# Antibody side chains at the surface of an ArsR family regulator

A proline stands where a loop turns into a helix on the target, an ArsR family transcriptional regulator from bacteria. Its rigid ring belongs to a site built from helices, strands and loops, and the binder facing that site is an antibody Fv.

Target sequence: MAKALDPHCRAFQSAIDLLARPWTGLILGLLQGGPLRFSELEERAQGVGAKTLSARLKELEARDVVARHVEAGPPVRVRYALTPRGQAFEGVAAAIERWGRVLVAEEAGPRAKTR

Starting antibody: VH: QVQLQQPGAELVKPGASVKLSCKASGYSFAIYYMNWVKQRPGQGLEWIGNVYPGNGDTNYNEKFKNKATLTVDTSSSTAYMQLSSLTSDDSAFYYCVRFEGWESSYWGQGTLVTVSA VL: EIVMTQAAPSVPVTPGESVSISCRSSKSLVGFLGLIRLNWFLQRPGQSPQLLIYRASVRASGVPDRFSGSGSETAFTLRTSRVEAEDVGVYYCMQHSSFSSTFGSGTKLELK

Co-folded model of the target and the binder:
């Protein structure tokens, strides 16, 4: 066990669990530039498959982090956008990037190739 | 095809309020932030704030928090900015702007507000 | 709060000349995924501003290739080669996020 988490710990853990899903951070980051269609997200998030992208978008939509909007007309168009809740990720992303720089270190001594 | 339509001018008296409109067309109004920008004649640009039309959430430049109120009517695809307690310092062009987009931004033509007794 | 500084209020140019306009920010504008939150606008006399460059270096749709942008975390440059009469106006840099935007004071490009 761990003791049952108080509400602030649950909120923190919920955010961590969401971001730990593969591709979630990247999808949120790409949408910070504005609404995108599914195909545009798939293209910009190179390596994500359509099933994985769809699943992540559904998870984000269910949490009101991403909005899915259907535009009528020929052809019908679907766009994904960050909600204001999703836009709040901007500050989190900056903090993650700063910490990521600390975690990513180039080999300072002899390079692996020289050995 | 994306258009932001604003009235050309508003003449108002000091101490009054005015509500400026910005009618959007050619895109999904609900999912793009609408921004407002002030420009006094011969002066630079100042960001006032924005609104997310999908739920009405707003962000304001601190300088304008007690001057401007941003709202939307999604049924008419229209954004509004109300300016209160008008003074001569409020005489300016006011633009609505959609900044988001991967290839361009879209500006209204601006409304010239003149505060005159 | 992020302060945007354009030190030169005006730059005189001769048609056909190349020119650079500088902008500095008080904080790094490098965001998530390395995306730089810096835009350049041109406001011609009597017109609404027009986006020229976004993400510090990407030309907006319909912008001639004589315009280019470059920059690091806090220092940015807009360059235009072979200046034409239609390039006369005031150039603004702007930092942009969903929470706030800040314009520089502007740099007026004038024909000599």
């Amino acid at each position: 066990m761990a003791k049952a988490l108080d509400p602030h710990c649950r909120a923190f853990q919920s955010a961590i669990d969401l971001l730990a899903r593969p591709w979630t951070g990247l999808i949120l980051g790409l949408l910070q530039g504005g609404p995108l269609r599914f195909s545009e997200l798939e293209e910009r998030a190179q390596g994500v498959g359509a099933k994985t992208l769809s699943a992540r978008l559904k998870e984000l939509e269910a949490r009101d982090v991403v909005a899915r909007h259907v535009e009528a007309g020929p052809p019908v168009r679907v766009r994904y956008a960050l909600t204001p809740r999703g836009q709040a990720f901007e500050g989190v992303a900056a903090a993650i990037e700063r910490w990521g720089r600390v975690l990513v270190a180039e080999e300072a001594g002899p390079r692996a190739k020289t050995r | 095809q994306v258009q932001l339509q604003q009235p050309g001018a508003e003449l108002v008296k000091p101490g009054a309020s005015v509500k400026l409109s910005c009618k959007a067309s050619g895109y999904s109004f609900a999912i793009y932030y609408m921004n407002w920008v002030k420009q006094r004649p011969g002066q630079g640009l100042e960001w006032i704030g924005n609104v997310y039309p999908g739920n009405g959430d707003t962000n304001y430049n601190e300088k304008f928090k007690n001057k401007a109120t941003l709202t939307v009517d999604t049924s008419s695809s229209t954004a509004y900015m109300q300016l209160s307690s008008l003074t001569s310092d409020d005489s300016a062009f006011y633009y609505c702007v959609r900044f988001e987009g991967w290839e361009s931004s879209y500006w209204g033509q601006g409304t010239l507000v003149t505060v005159s007794a | 709060e992020i302060v945007m500084t354009q030190a030169a209020p005006s730059v005189p140019v001769t048609p056909g000349e190349s020119v650079s306009i500088s902008c500095r920010s008080s904080k790094s504008l490098v965001g998530f995924l390395g995306l730089i939150r810096l835009n350049w606008f041109l406001q011609r006399p009597g017109q609404s501003p027009q986006l020229l460059i976004y993400r510090a270096s990407v030309r907006a749709s319909g912008v001639p290739d004589r315009f280019s942008g470059s920059g690091s975390e806090t220092a940015f440059t807009l360059r235009t080669s072979r200046v034409e009469a239609e390039d006369v106006g005031v150039y603004y840099c702007m930092q942009h996020s969903s929470f706030s935007s800040t314009f520089g004071s502007g740099t007026k490009l004038e024909l000599k």

Every structure and every effect on binding described here comes from computation, and none has been measured. The prefixes H: and L: mark the antibody's heavy and light chains, and residues without a prefix belong to the target. Numbering is sequential along each chain. Each candidate makes one swap in the template, the best design so far.

At the start, CDR-H1 lies against Pro35 and the target's strands and also reaches Gln87. CDR-H2 covers Pro84, and CDR-H3 meets Gly33 and Arg44. The light chain rests on the helices.

## H:Glu100 to Asn

Does H:Glu100 to Asn improve binding to the target? No, predicted binding is neither better nor worse.

This CDR-H3 glutamate only grazes Gly33 and Gly34, and the asparagine brushes those and Pro35. Elsewhere, L:Ser98 gains a backbone hydrogen bond to Glu90. With so little contact, the negative charge appears to matter little. The template keeps its glutamate.

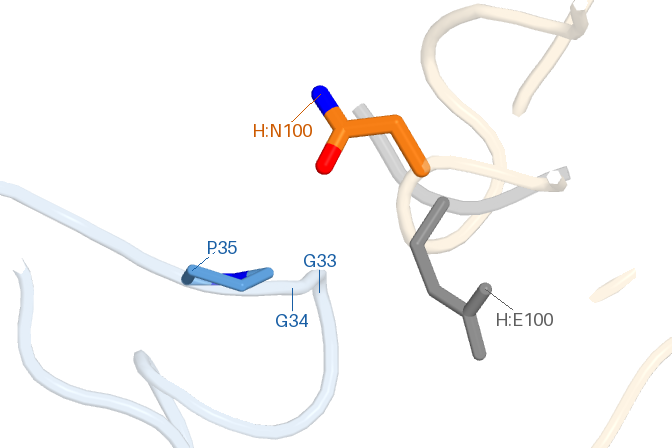
H:Glu100 to Asn, with the old side chain in gray, the new one in orange, and the target's Gly33, Gly34 and Pro35 in blue. Here and below, any dashes link polar atoms that lie close in one sampled model; only those that persist from model to model count as bonds in the text.

## H:Ile31 to Pro

Suppose H:Ile31 to Pro is introduced: what happens to binding? It is predicted to decrease.

The isoleucine, in CDR-H1, nestles against Pro35 and the strand residues His69, Arg79 and Ala81. The proline candidate cannot be placed reliably, so its contacts are unknown. Proline has less reach and restricts the backbone, either of which could spoil the fit. The swap is dropped.

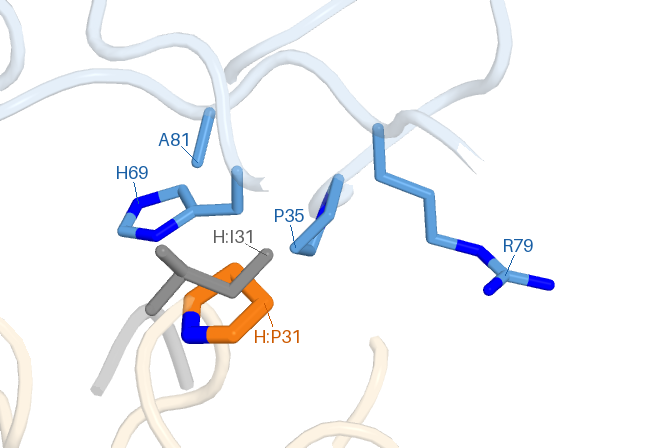
H:Ile31 to Pro, beside the target's Pro35, His69, Arg79 and Ala81.

## H:Tyr52 to Trp

Does H:Tyr52 to Trp favor binding or disfavor it? It favors binding, according to the prediction.

Tyrosine at this CDR-H2 position rests on Pro84. Tryptophan keeps that contact and extends to Thr83. Aromatic faces pair well with proline rings, and the broader indole probably covers more of this corner. Although H:Ser28 stops packing against Glu71, the candidate becomes the template.

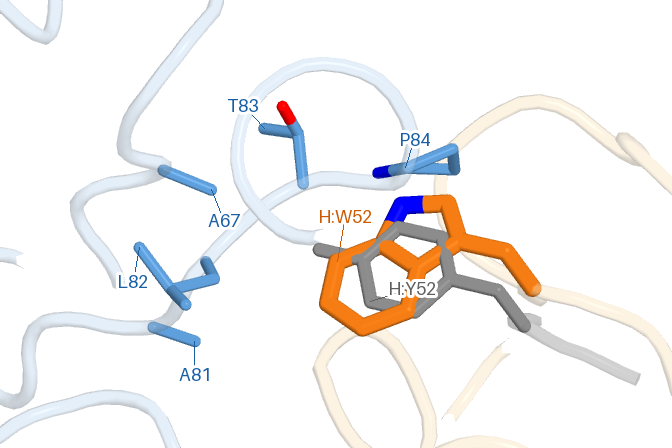
H:Tyr52 to Trp, with the target's Ala67, Ala81, Leu82, Thr83 and Pro84.

## H:Tyr33 to Phe

Does H:Tyr33 to Phe make the antibody less effective at binding? Yes, it is predicted to be less effective.

Both rings lie against Gln87 from CDR-H1, so the contacts do not explain the loss. The swap removes only the hydroxyl, which suggests that this group contributes, though no hydrogen bond from it to the target is evident. Tyrosine stays.

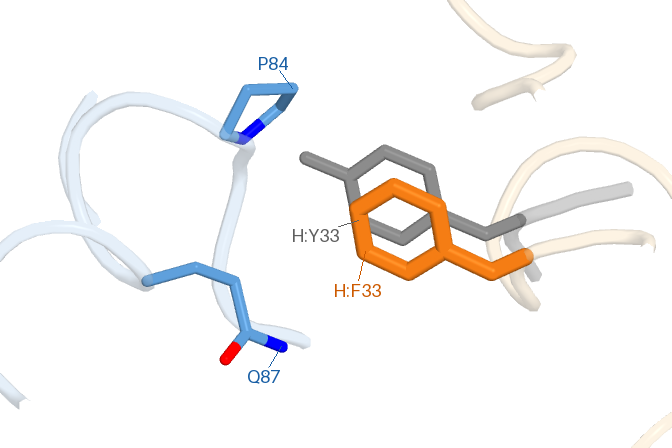
H:Tyr33 to Phe, near the target's Pro84 and Gln87.

## H:Tyr32 to Thr

True or false: the H:Tyr32 to Thr candidate binds less tightly than the template. True, it is predicted to bind far less tightly.

This CDR-H1 tyrosine leans on Pro35, whereas threonine makes no lasting contact. H:Ile31 also loses Arg79, H:Asp57 loses Pro84, and H:Arg98 comes close to the likewise positive Arg79. Lost packing and charge repulsion probably outweigh the new hydrogen bonds from L:Ser98 to Gln87 and Glu90. The template is unchanged.

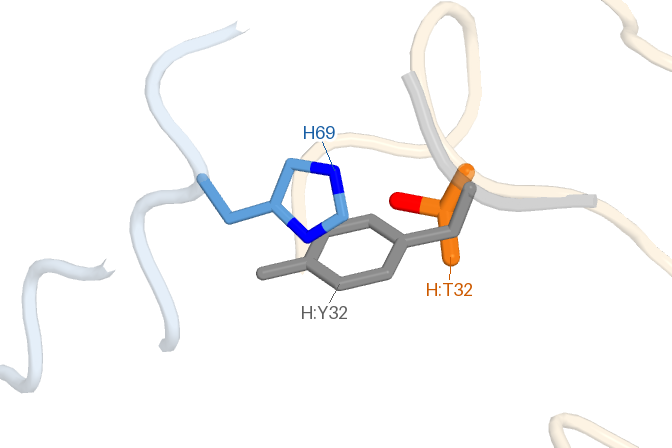
H:Tyr32 to Thr, with the old binder laid onto the new pose and the target's His69 drawn.

## H:Ser28 to Thr

Is H:Ser28 to Thr an improvement in binding? No, it is a large predicted regression.

From CDR-H1, serine forms a hydrogen bond with Glu71 on a target strand. Threonine also has a hydroxyl, yet this candidate yields no trustworthy bound structure. Its extra methyl may crowd the site or turn the hydroxyl away, but that is conjecture. Serine is retained.

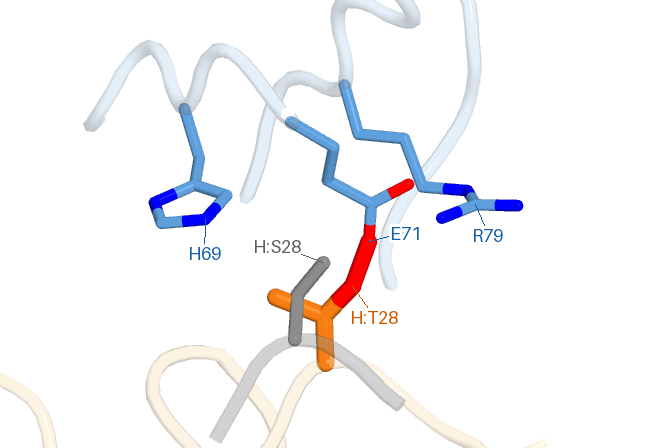
H:Ser28 to Thr, alongside the target's His69, Glu71 and Arg79.

## H:Tyr32 to Val

What happens to binding with H:Tyr32 to Val? Computed binding falls sharply.

Valine fails to hold the tyrosine's contact with Pro35. H:Ile31 comes away from Pro35 and Arg79, and H:Arg98 again approaches Arg79. Since polar threonine and nonpolar valine both fare so badly, the ring's size and shape are the likely requirement. The swap is discarded.

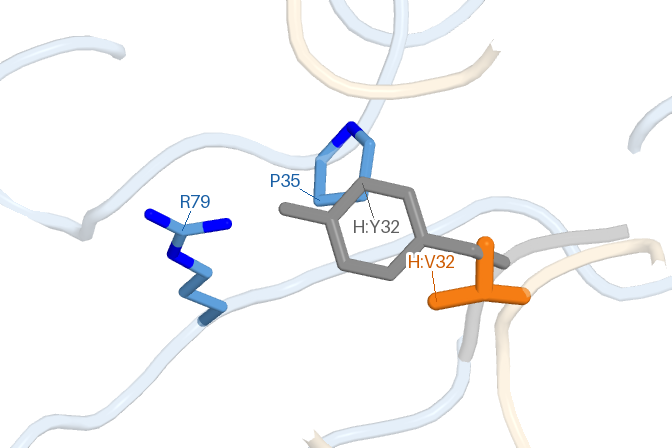
H:Tyr32 to Val, with the target's Pro35 and Arg79.

## L:Leu33 to Glu

Does L:Leu33 to Glu help binding or hinder it? Neither, it seems from the prediction.

This CDR-L1 leucine sits on a nonpolar helical patch formed by Leu26, Gly29 and Leu30. Glutamate gives up that packing but keeps the backbone hydrogen bond to Glu97, while L:Phe32 loses contact with Phe89 and Glu97. Such losses would usually carry a cost, and the contacts do not show why they are tolerated. Leucine remains in the template.

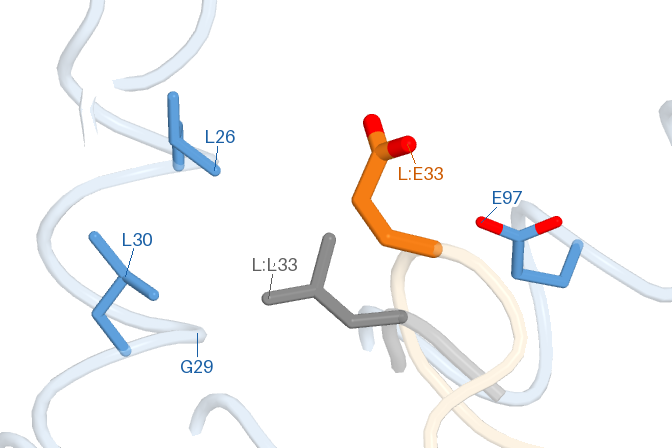
L:Leu33 to Glu, with the target's Leu26, Gly29, Leu30 and Glu97.

## H:Tyr33 to Met

Does H:Tyr33 to Met leave the antibody less effective at binding? Yes, far less effective, as modelled.

Tyrosine lies against Gln87, but the methionine candidate has no dependable placement. A flexible chain is probably a poor substitute for a flat ring here. Together with the smaller loss for phenylalanine, this suggests that both ring and hydroxyl matter. The template keeps tyrosine.

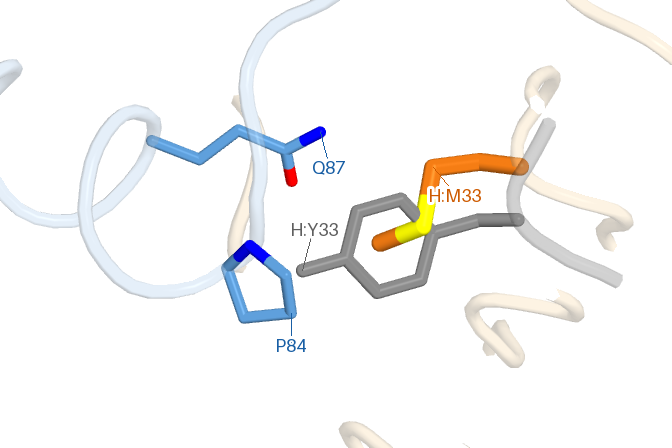
H:Tyr33 to Met, beside the target's Pro84 and Gln87.

## H:Ile31 to Leu

True or false: H:Ile31 to Leu gives weaker binding than the template. False, predicted binding is roughly equal.

Leucine preserves the contacts with His69, Arg79 and Ala81, and trades Pro35 for Ala67. Packing lapses between H:Tyr33 and Gln87 and between L:Arg37 and Glu90. The strand surface seems to accept either of these equally sized aliphatic side chains, though proline does not suit it. Isoleucine stays.

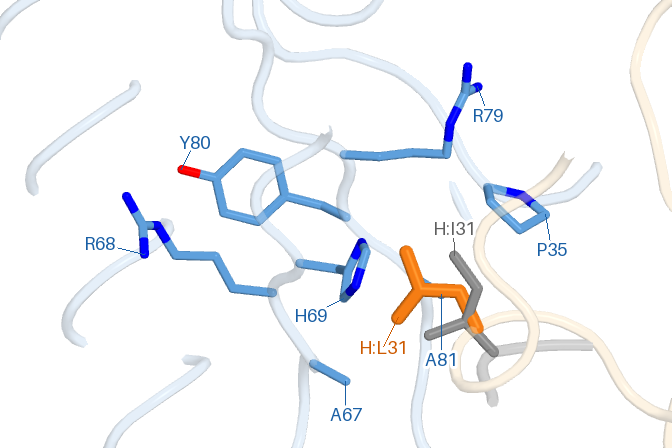
H:Ile31 to Leu, among target residues including Pro35, Ala67, His69, Arg79 and Ala81.

## H:Gly101 to Ala

Does H:Gly101 to Ala represent an improvement in binding? Yes, a predicted improvement.

This CDR-H3 glycine shares a backbone-to-backbone hydrogen bond with Gly33. Alanine preserves the bond and adds packing against Gly33, whose lack of a side chain presumably leaves room for a methyl. Alanine may also steady the loop.

Elsewhere, H:Trp52 reaches Ala67, H:Glu100 settles against Pro35, and H:Trp102 forms a hydrogen bond to the backbone of Leu30. Packing is lost between L:Phe32 and Gly25 and between L:Arg37 and Glu90. This candidate becomes the template, with H:Trp52 carried along.

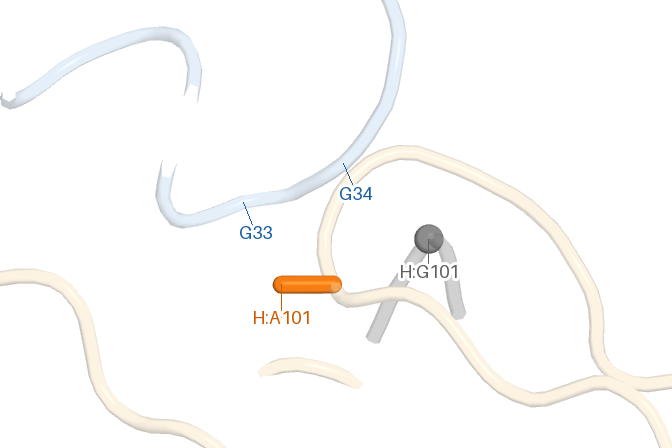
H:Gly101 to Ala, next to the target's Gly33 and Gly34.

## H:Trp52 to Val

If H:Trp52 to Val is introduced, what happens to binding? It is predicted to decrease greatly.

The tryptophan now spans Ala67, Thr83 and Pro84. With valine, the bound arrangement is too uncertain to read. A short, branched side chain probably cannot cover that patch, which fits the earlier advantage of tryptophan over tyrosine. Tryptophan is kept.

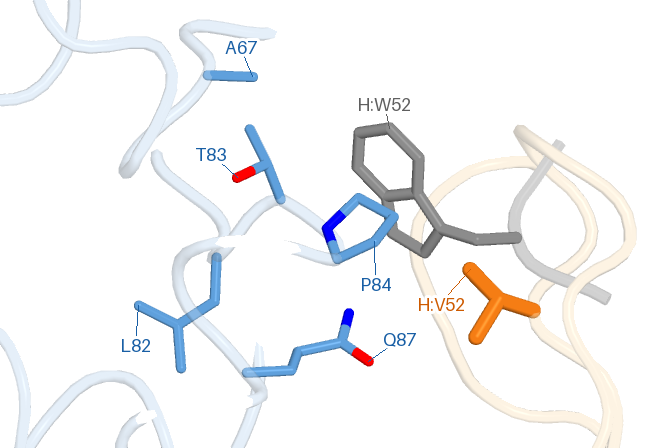
H:Trp52 to Val, with the target's Ala67, Leu82, Thr83, Pro84 and Gln87.

## L:Phe99 to Leu

Is binding favored or disfavored by L:Phe99 to Leu? Apparently neither, as computed binding stays about level.

The phenylalanine, in CDR-L3, touches Gln87 and Ala88 on a helix, while leucine finds no consistent partner. The ring's contacts therefore seem to contribute little, a reminder that a residue can touch the target without being essential. The swap is not adopted.

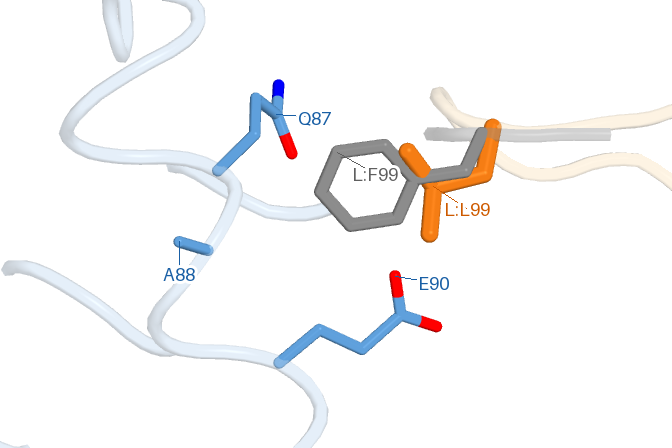
L:Phe99 to Leu, near the target's Gln87, Ala88 and Glu90.

## L:Gly31 to Thr

Does L:Gly31 to Thr render the antibody less effective at binding? No, it is predicted to be more effective.

Glycine at this CDR-L1 position just skims Glu97, and threonine only lightly touches Gln32 and Glu97. Meanwhile, L:Arg37 loses its packing against Gln32 and its hydrogen bond to that residue's backbone. These contacts do not account for the gain, though threonine might restrict the loop to a useful shape. The swap joins H:Trp52 and H:Ala101 in the template.

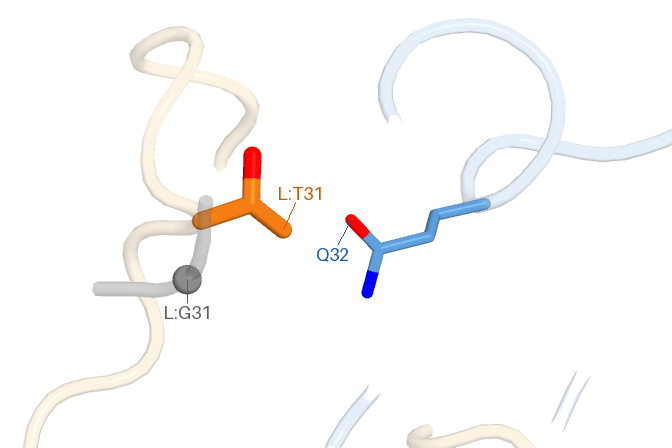
L:Gly31 to Thr, beside the target's Gln32.

## H:Asp57 to Ala

True or false: the H:Asp57 to Ala candidate holds the target less tightly than the template does. False, the two are expected to bind about equally.

Aspartate and alanine both meet Pro84 from CDR-H2. Proline offers no charge to pair with, so the carboxylate is probably dispensable. H:Ser28 loses a hydrogen bond to His69 with no evident net cost. The template retains aspartate.

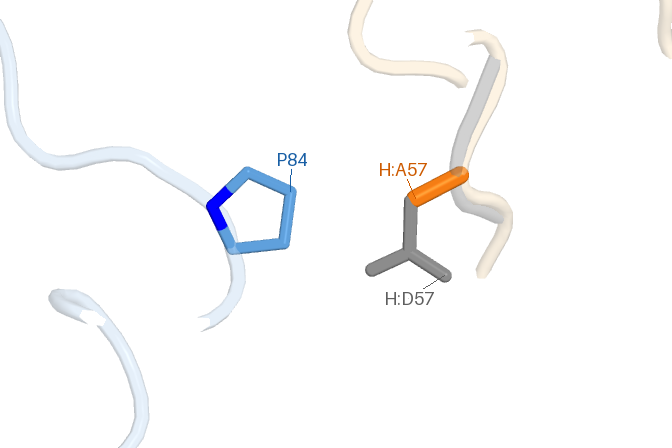
H:Asp57 to Ala, next to the target's Pro84.

## H:Trp52 to Val with L:Thr31 present

Does H:Trp52 to Val improve binding now that the template carries L:Thr31? No, the prediction is again a large regression.

Tryptophan still covers Ala67, Thr83 and Pro84, and the valine candidate again cannot be positioned with any certainty. The light-chain change does not appear to relieve the need for a broad side chain here. The template stands.

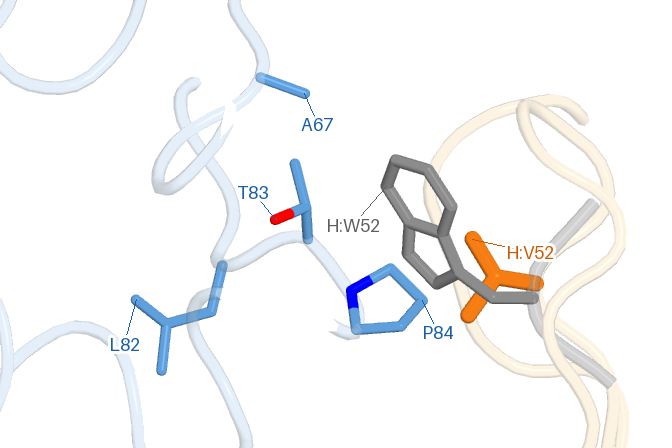
H:Trp52 to Val, with the candidate laid onto the earlier design's pose beside the target's Ala67, Leu82, Thr83 and Pro84.

## The resulting design

The best design overall combines H:Tyr52 to Trp, H:Gly101 to Ala and L:Gly31 to Thr. It is predicted to bind far better than the starting antibody, and its interface is modelled with confidence.

Final sequence: VH: QVQLQQPGAELVKPGASVKLSCKASGYSFAIYYMNWVKQRPGQGLEWIGNVWPGNGDTNYNEKFKNKATLTVDTSSSTAYMQLSSLTSDDSAFYYCVRFEAWESSYWGQGTLVTVSA VL: EIVMTQAAPSVPVTPGESVSISCRSSKSLVTFLGLIRLNWFLQRPGQSPQLLIYRASVRASGVPDRFSGSGSETAFTLRTSRVEAEDVGVYYCMQHSSFSSTFGSGTKLELK

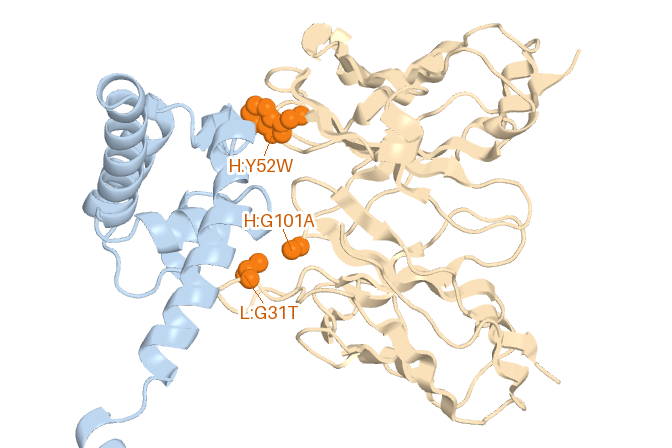
The whole final complex, with the target in pale blue, the binder in pale orange and the side chains that differ from the start as orange spheres.

## What this target wants from a binder

The predictions favor aromatic rings against the site's prolines: H:Trp52 over Pro84 and nearby Thr83 and Ala67, and H:Tyr32 on Pro35. They also favor H:Tyr33, hydroxyl included, beside Gln87. Along the strands, they prefer a bulky aliphatic residue such as H:Ile31 or H:Leu31, with the small H:Ser28 hydrogen bonding to Glu71.

Alanine is preferred to glycine at H:101, where the backbone pairs with Gly33, and threonine is preferred to glycine at L:31, for less clear reasons. The final model also has H:Trp102 against Leu30, Gly33, Gly34, Leu36 and Arg44, L:Phe32 on the helices, and L:Ser98 hydrogen bonding to Gln87 and Glu90. Salt bridges join H:Glu103 to Arg79 and L:Arg37 to Glu90. No swap tests these five antibody residues, while H:Asp57, H:Glu100, L:Leu33 and L:Phe99 each tolerate the one replacement tried.

The predictions argue against small branched residues at H:32 or H:52, phenylalanine or methionine at H:33, proline at H:31, and even the modest step from serine to threonine at H:28.